Interviewer: How does a small helical binder grip a surface that mixes greasy side chains with charges and amides? It has to cover the hydrocarbon without stranding polar groups away from water. Our target is the tape measure protein from Escherichia coli, or possibly one domain of it.

The target sequence is: MKESVKQALFEAMAIKGRSEGATGQQQNRALVAVQQMASKGKVMAEELRGQLSEAFAGSQQDFQQAAIDAGIIKNVQEFDKALKDGKITLDKLLPSLVKIWGAAKETKAFAES

The starting minibinder, 63 residues long, is: SSFSKFLKYISEGFQKLQKLLKELAAAQASGDDEKVEKVREKIQDVIGKIQFLINLWRFLFKN

Modelled complex:
């Protein structure tokens, strides 16, 4: 992963995490999901729909948009098949995903739960 | 810079934790067991969010 992408991803995930009402435990489980997808070199439906979306609400829609932006799919209806076929990899989504997550507005730092 | 933001977010986390530790001490001193439990839950949550930032930093910048 390029250094500039690492910096953008840190800022994007920190901003996205702070904009959500998820607990610290949920945020850490979402990070594990990202680590798993990075390690395996593909996006997995269970991680995306489960632990990642639990803390980073709307991640399915964000990943669909990133896959369109990367040219992997033409529309969201193609997403599930592309996912099953292993065509969607985290590295391909990162340029768009860091922009989407980085645009999230901070709602509360360390939310008062 | 990313390191600047990391330090900013960590500092905010520790400031919140310091405030909660003072609230915990006050609740313990007053014998308000319900308040003690609520503040302990908030402390655990803040620690988890600090840990998230540390784990994210380590994932991206330590290898």
């Amino acid at each position: 992963m390029k250094e500039s992408v690492k910096q953008a991803l840190f800022e994007a995930m920190a901003i996205k995490g702070r904009s959500e009402g998820a607990t610290g435990q949920q945020q850490n489980r979402a990070l594990v999901a990202v680590q798993q997808m990075a390690s395996k070199g593909k996006v997995m439906a269970e991680e995306l729909r489960g632990q990642l979306s639990e803390a980073f609400a709307g991640s399915q829609q964000d990943f669909q948009q990133a896959a369109i932006d990367a040219g992997i799919i033409k529309n969201v209806q193609e997403f599930d098949k592309a996912l099953k076929d292993g065509k969607i990899t985290l590295d391909k989504l990162l340029p768009s995903l860091v922009k989407i997550w980085g645009a999230a507005k901070e709602t509360k730092a360390f939310a008062e739960s | 810079s990313s390191f600047s933001k990391f330090l900013k977010y960590i500092s905010e986390g520790f400031q919140k934790l310091q405030k909660l530790l003072k609230e915990l001490a006050a609740a313990q001193a007053s014998g308000d067991d319900e308040k003690v439990e609520k503040v302990r839950e908030k402390i655990q949550d803040v620690i988890g969010k600090i840990q998230f930032l540390i784990n994210l930093w380590r994932f991206l910048f330590k290898n």

Designer: Every structure and binding effect here is inferred by computation rather than observed. The binder presents two helices. The first runs past target Q7, F10, E11, A14 and R18. The second lies along target T23, G24, N28 and L31 and also reaches F10.

Interviewer: Pick the word for binding in the K49→P design: stronger or weaker?

Designer: Much weaker, the prediction says. Binder K49, in the second helix, rests against target T23 and F110, whereas proline only grazes Q27. Binder S2 also loses its hold on target Q7 and E11. Proline lacks both lysine's reach and a backbone NH, so it probably disturbs the helix too.

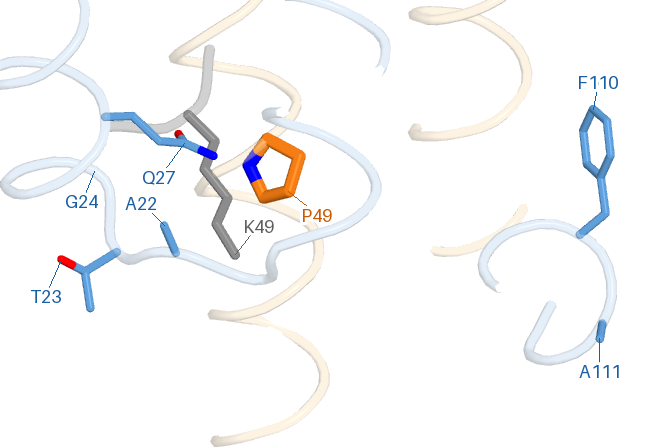
K49→P near target T23, Q27 and F110, with the old side chain gray, the new one orange and target residues blue. Dashes in these pictures mark polar contacts in a single prediction; only those that persist from model to model count as bonds in the text.

Interviewer: Does E12→N reduce how well the binder holds the target?

Designer: No, the predicted hold is about the same. Binder E12, in the first helix, forms a salt bridge with target R18 but sits near the like-charged E106. Asparagine makes no lasting contact, so losing an attraction and a repulsion together may roughly cancel. The starting sequence remains the best design so far.

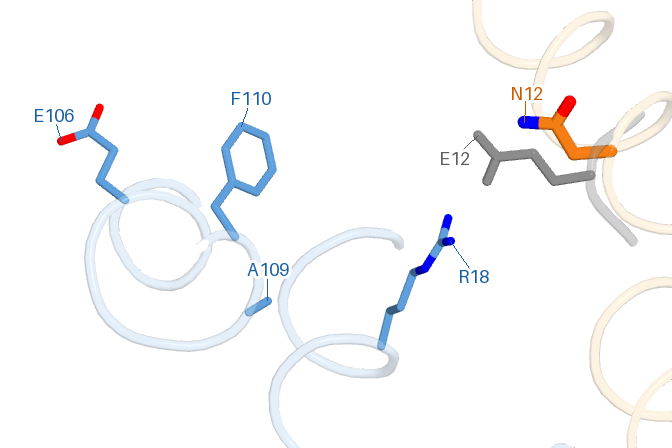
E12→N near target R18 and E106.

Interviewer: What happens to binding with D45→M + L60→V?

Designer: It likely falls a long way. In the second helix, binder D45 hydrogen-bonds to the backbone of target G24, while methionine lies against G21 and A22 instead. Valine keeps L60's neighbours, target L9 and F10, but loses its backbone hydrogen bond to K6. The whole binder shifts, and neither mutation can be blamed alone.

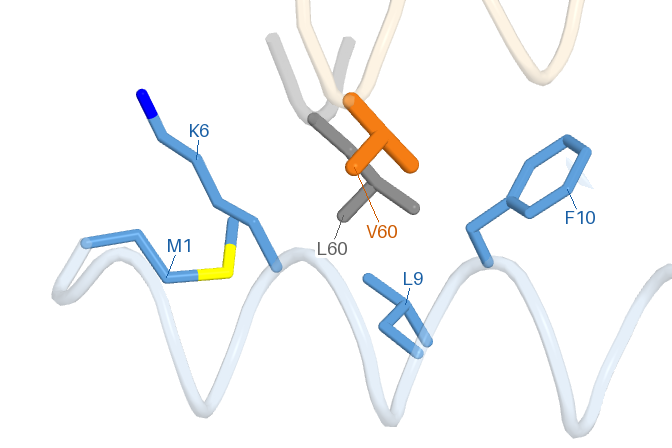
L60→V beside target K6, L9 and F10.

Interviewer: What's your best estimate for K16→Q + F61→R: does it strengthen, weaken or preserve binding?

Designer: Roughly preserves it, by this estimate. Binder K16, in the first helix, only brushes target F110, and glutamine has no steady partner. F61, near the second helix's end, covers target E3, K6, Q7 and F10, while arginine just skims K6. New contacts from binder Y9 to target E11 and binder F52 to target M13 may compensate. Neither mutation is kept.

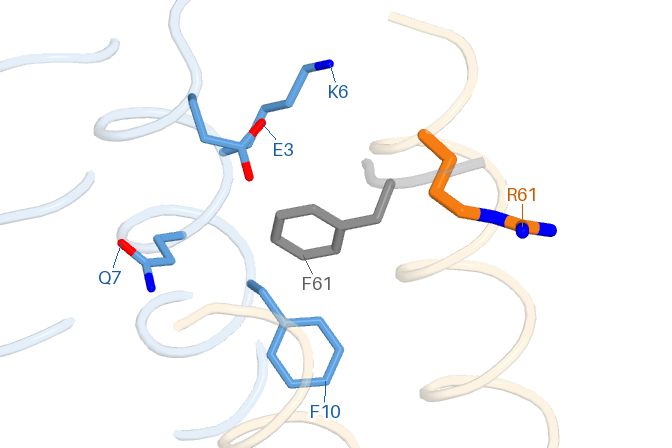
F61→R with target E3, K6, Q7 and F10.

Interviewer: Stronger or weaker with L56→Y?

Designer: Far weaker, as modelled. Binder L56 sits in the second helix among target F10, M13 and L31, a thoroughly hydrophobic setting. With tyrosine, the binder has no reliable placement. I infer that the larger ring and its hydroxyl fit poorly where leucine nestles.

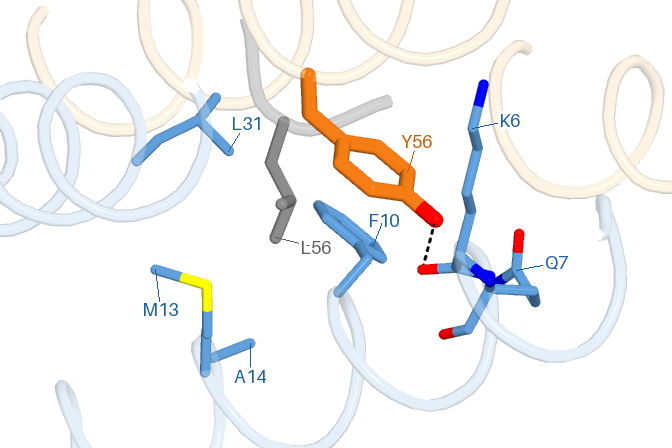
L56→Y among target F10, M13 and L31.

Interviewer: Does F6→L + F61→S loosen the hold?

Designer: Yes, the predicted hold is greatly reduced. Binder F6 and F61 meet target F10 from different helices, and without those rings no dependable complex emerges. The earlier design tolerates losing F61, so F6 may matter more, but serine isn't arginine, and this pair doesn't separate the effects.

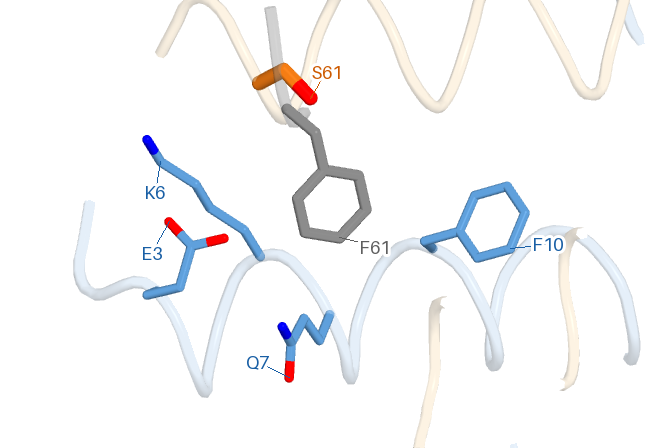
F61→S near target E3, K6, Q7 and F10.

Interviewer: What happens to binding with L60→W?

Designer: It likely goes down. Tryptophan retains leucine's contacts with target L9 and F10 and reaches M1 and M13, but the backbone hydrogen bond to K6 disappears. The bulky ring may keep this end of the helix from seating properly, despite touching more of the target.

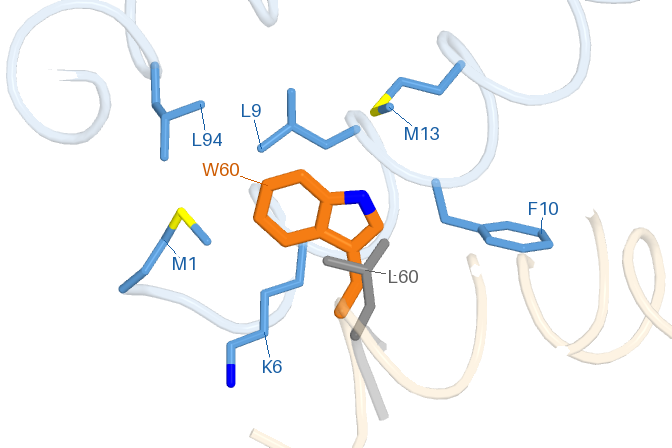
L60→W among target M1, K6, L9, F10 and M13.

Interviewer: Your best estimate for S2→W?

Designer: It weakens binding sharply, by this estimate. Binder S2, at the start of the first helix, hydrogen-bonds to target E11 and the backbone of Q7. With tryptophan, the binding arrangement becomes uncertain. Such a close approach probably leaves no room for a large ring.

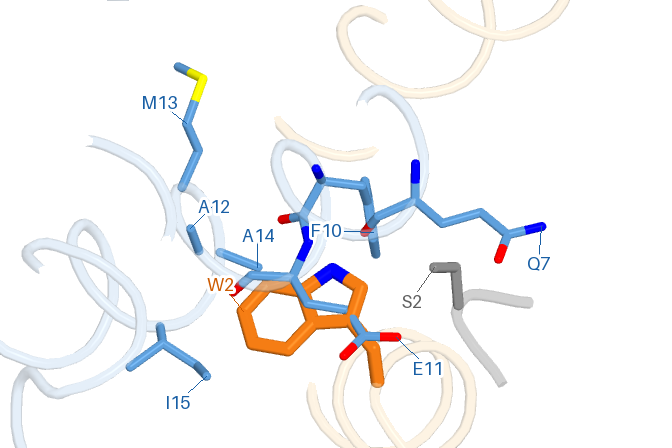
S2→W overlaid on the earlier complex, near target Q7, F10 and E11.

Interviewer: Which word fits G13→V + W57→V, stronger or weaker?

Designer: Weaker by a wide margin in the prediction, with no trustworthy docking. Binder G13, in the first helix, lightly touches target F110, and W57, in the second, leans on F10. Valine could crowd the first position and underfill the second, and it favors helices only modestly. Either mutation could be responsible.

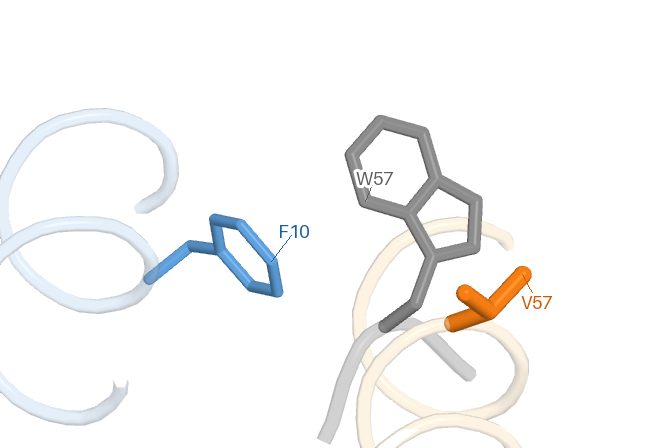
W57→V overlaid on the earlier complex, beside target F10.

Interviewer: Does L60→K reduce the binder's hold?

Designer: Yes, the computed hold is drastically reduced, and the binder finds no convincing position. Lysine would put a charge where leucine covers target L9 and F10, close to the positive K6. That plausibly costs hydration without offering a partner in return.

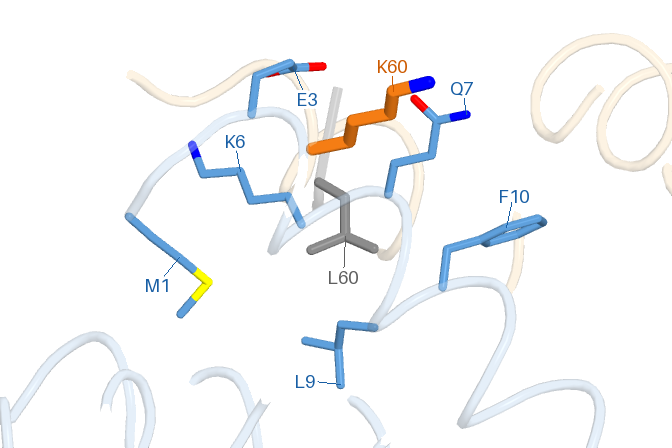
L60→K near target K6, L9 and F10.

Interviewer: What happens with G13→V + F52→L?

Designer: Binding likely drops steeply, again without a well-defined complex. Binder F52, in the second helix, spreads across target Q27, N28 and L31, which leucine may cover less well. But both designs containing G13→V fare badly, so I can't assign the loss to F52→L.

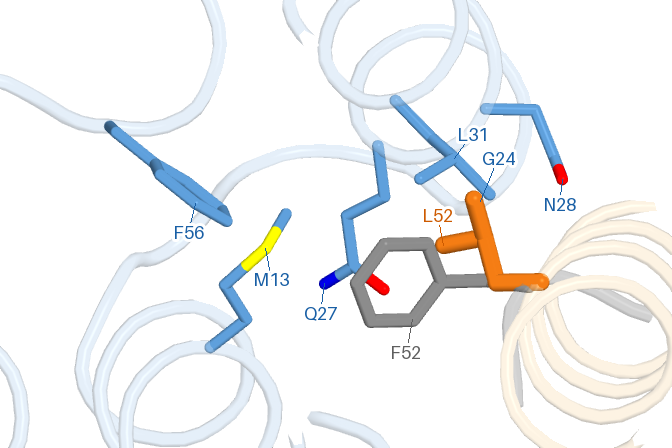
F52→L overlaid on the earlier complex, near target Q27, N28 and L31.

Interviewer: Would you estimate that S2→A + G48→L strengthens, weakens or preserves binding?

Designer: Strengthens, by this estimate. Alanine gives up serine's hydroxyl but tucks against target Q7 and F10, with a backbone hydrogen bond to E11. In the second helix, L48 keeps glycine's backbone bond to target N28 and adds packing against G24 and Q25, though binder F52 loses its own bond to N28. Both new residues favor helices and add hydrophobic contact, so either may help. This becomes the best design so far, and both mutations carry forward.

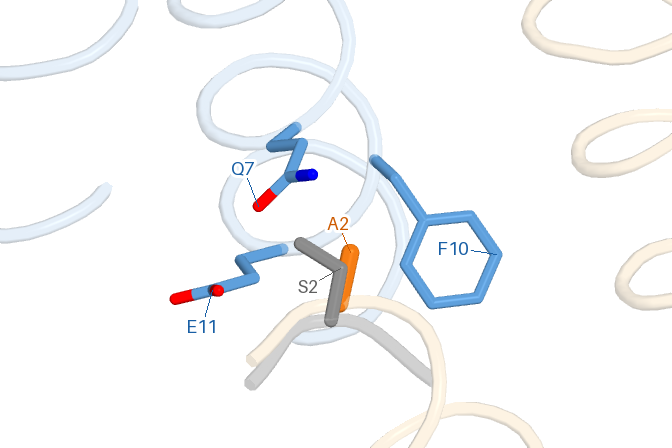
S2→A beside target Q7, F10 and E11.

Interviewer: On that background, is L53→W stronger or weaker?

Designer: Weaker, according to the prediction. Binder L53, in the second helix, hardly reaches target F10 and A14, and tryptophan presses on both. However, binder A2 loses target Q7 and E11, and binder Y9 loses R18. The added bulk may be pushing the first helix away.

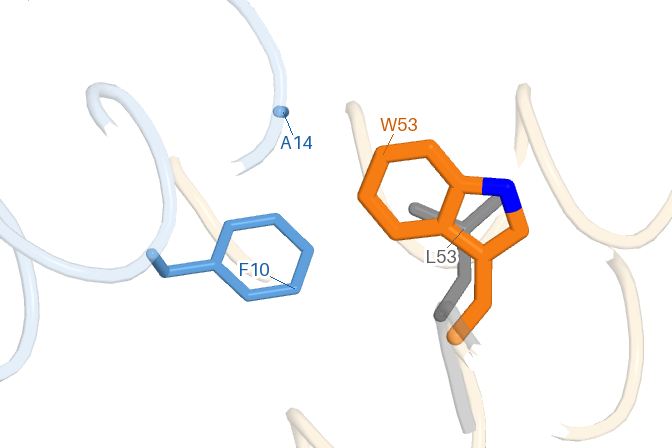
L53→W with target F10 and A14.

Interviewer: Does Y9→L + F59→H lessen the hold?

Designer: Yes, the predicted hold is much poorer, and the binder's location is unresolved. Binder Y9 lies on target A14 and R18 from the first helix, and F59 on L31, V34 and Q35 from the second. Leucine shortens one contact surface and histidine makes the other more polar, but their separate costs are unknown.

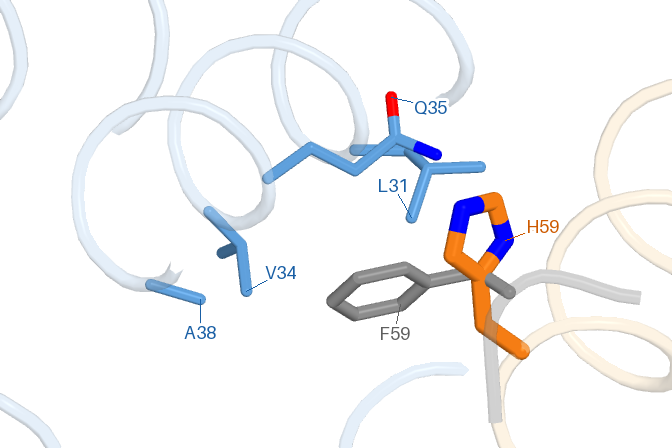
F59→H overlaid on the earlier complex, near target L31, V34, Q35 and A38.

Interviewer: What happens to binding with F59→W?

Designer: It likely goes up. Tryptophan keeps phenylalanine's contacts with target L31, V34 and Q35 and extends to L9 and A38. This largely hydrophobic patch appears to have room for a broader ring, and with a single mutation the credit is clear. W59 joins A2 and L48 in the best design so far.

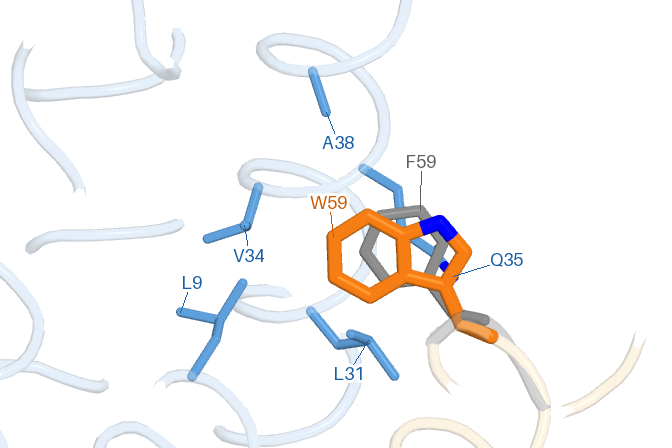
F59→W against target L9, L31, V34, Q35 and A38.

Interviewer: And your estimate for S11→T?

Designer: It preserves binding, by this estimate. Binder position 11, in the first helix, has no persistent target contact as serine or threonine, so the extra methyl presumably has nothing to gain. Serine stays.

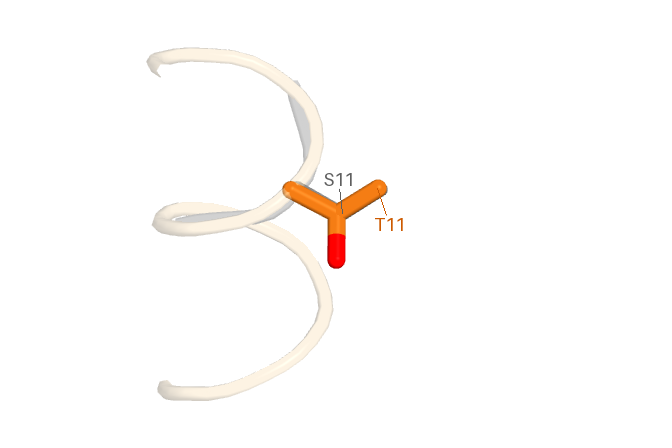
S11→T, with no target residue close enough to draw.

Interviewer: Stronger or weaker for F6→W + L53→A?

Designer: Neither; they're predicted to be about equal. Binder W6 lies on target F10 as phenylalanine does, and A53 also contacts it. Binder Y9 and F52 gain contact with that ring while A2 loses it, and binder K5 gains a salt bridge to target E11. It looks like an even trade, and the pair isn't kept.

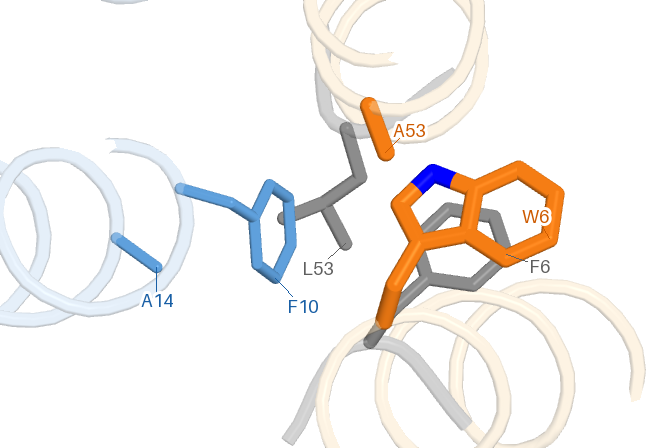
F6→W + L53→A around target F10 and A14.

Interviewer: Does K5→R reduce the hold?

Designer: No, the modelled hold is essentially unaffected. Binder K5, in the first helix, rests on target E11. Arginine adds a salt bridge there and touches I15, yet brings no clear benefit, perhaps because water competes for these charges. Lysine stays.

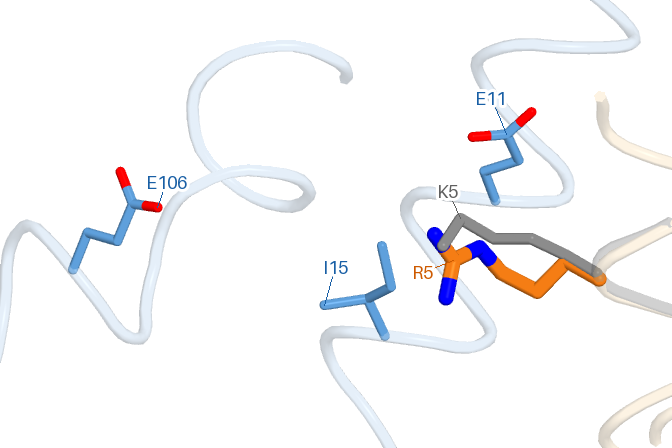
K5→R near target E11, I15 and E106.

Interviewer: What happens with L60→K, now that A2, L48 and W59 are present?

Designer: Binding likely plunges here too. Lysine keeps the backbone hydrogen bond and packing with target K6 but loses L9 and F10. Its binder neighbour F61 also slips off target E3 and K6. That suggests the hydrogen bond can't substitute for leucine's hydrophobic fit.

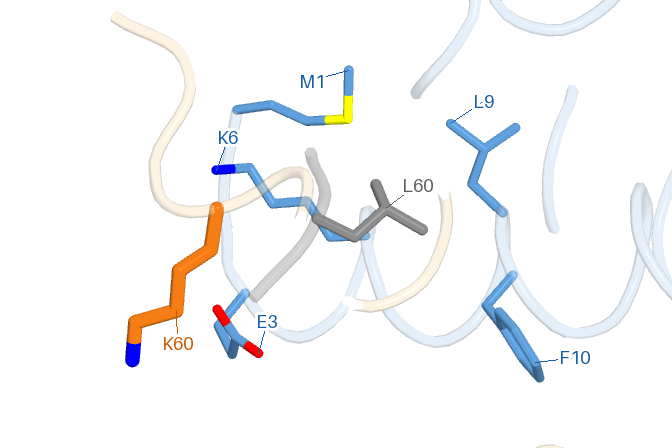
L60→K beside target E3, K6, L9 and F10.

Interviewer: Which design comes out best overall?

Designer: The one carrying S2→A + G48→L + F59→W. It is predicted to bind better than the starting design, with a confidently modelled interface.

Its sequence is: SAFSKFLKYISEGFQKLQKLLKELAAAQASGDDEKVEKVREKIQDVILKIQFLINLWRWLFKN

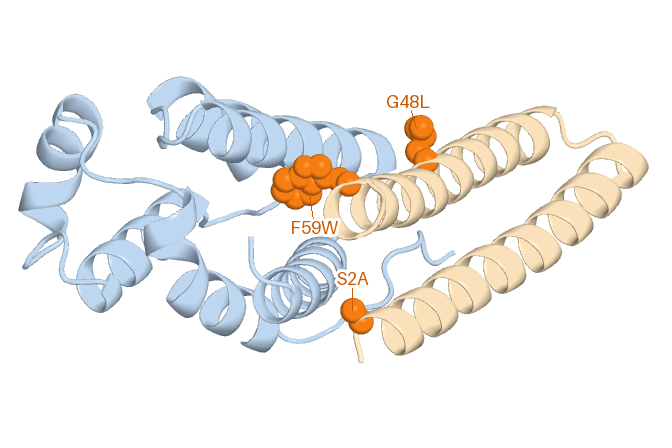
The whole final complex, with the target pale blue, the binder pale orange and side chains that differ from the start as orange spheres.

Interviewer: So what does this target want from a binder?

Designer: The predictions favor a well-fitted hydrophobic cover over target L9, F10, M13 and L31. That means leucine at binder positions 56 and 60, and tryptophan at 59, reaching toward target V34 and A38. They favor a small residue at binder position 2, with alanine there and leucine at 48 supported as a pair. Binder K49 is worth keeping against target T23 and F110. So are the aromatics at binder positions 6, 9, 52 and 57, and glycine at 13, although that evidence comes only from combined mutations.

Adding or removing salt bridges at binder positions 5 and 12 makes little predicted difference. The predictions disfavor proline at 49, a positive charge at 60, and oversized rings at 2, 53, 56 or 60. Extra bulk seems to pay only where the target has room for it and the binder's other contacts survive.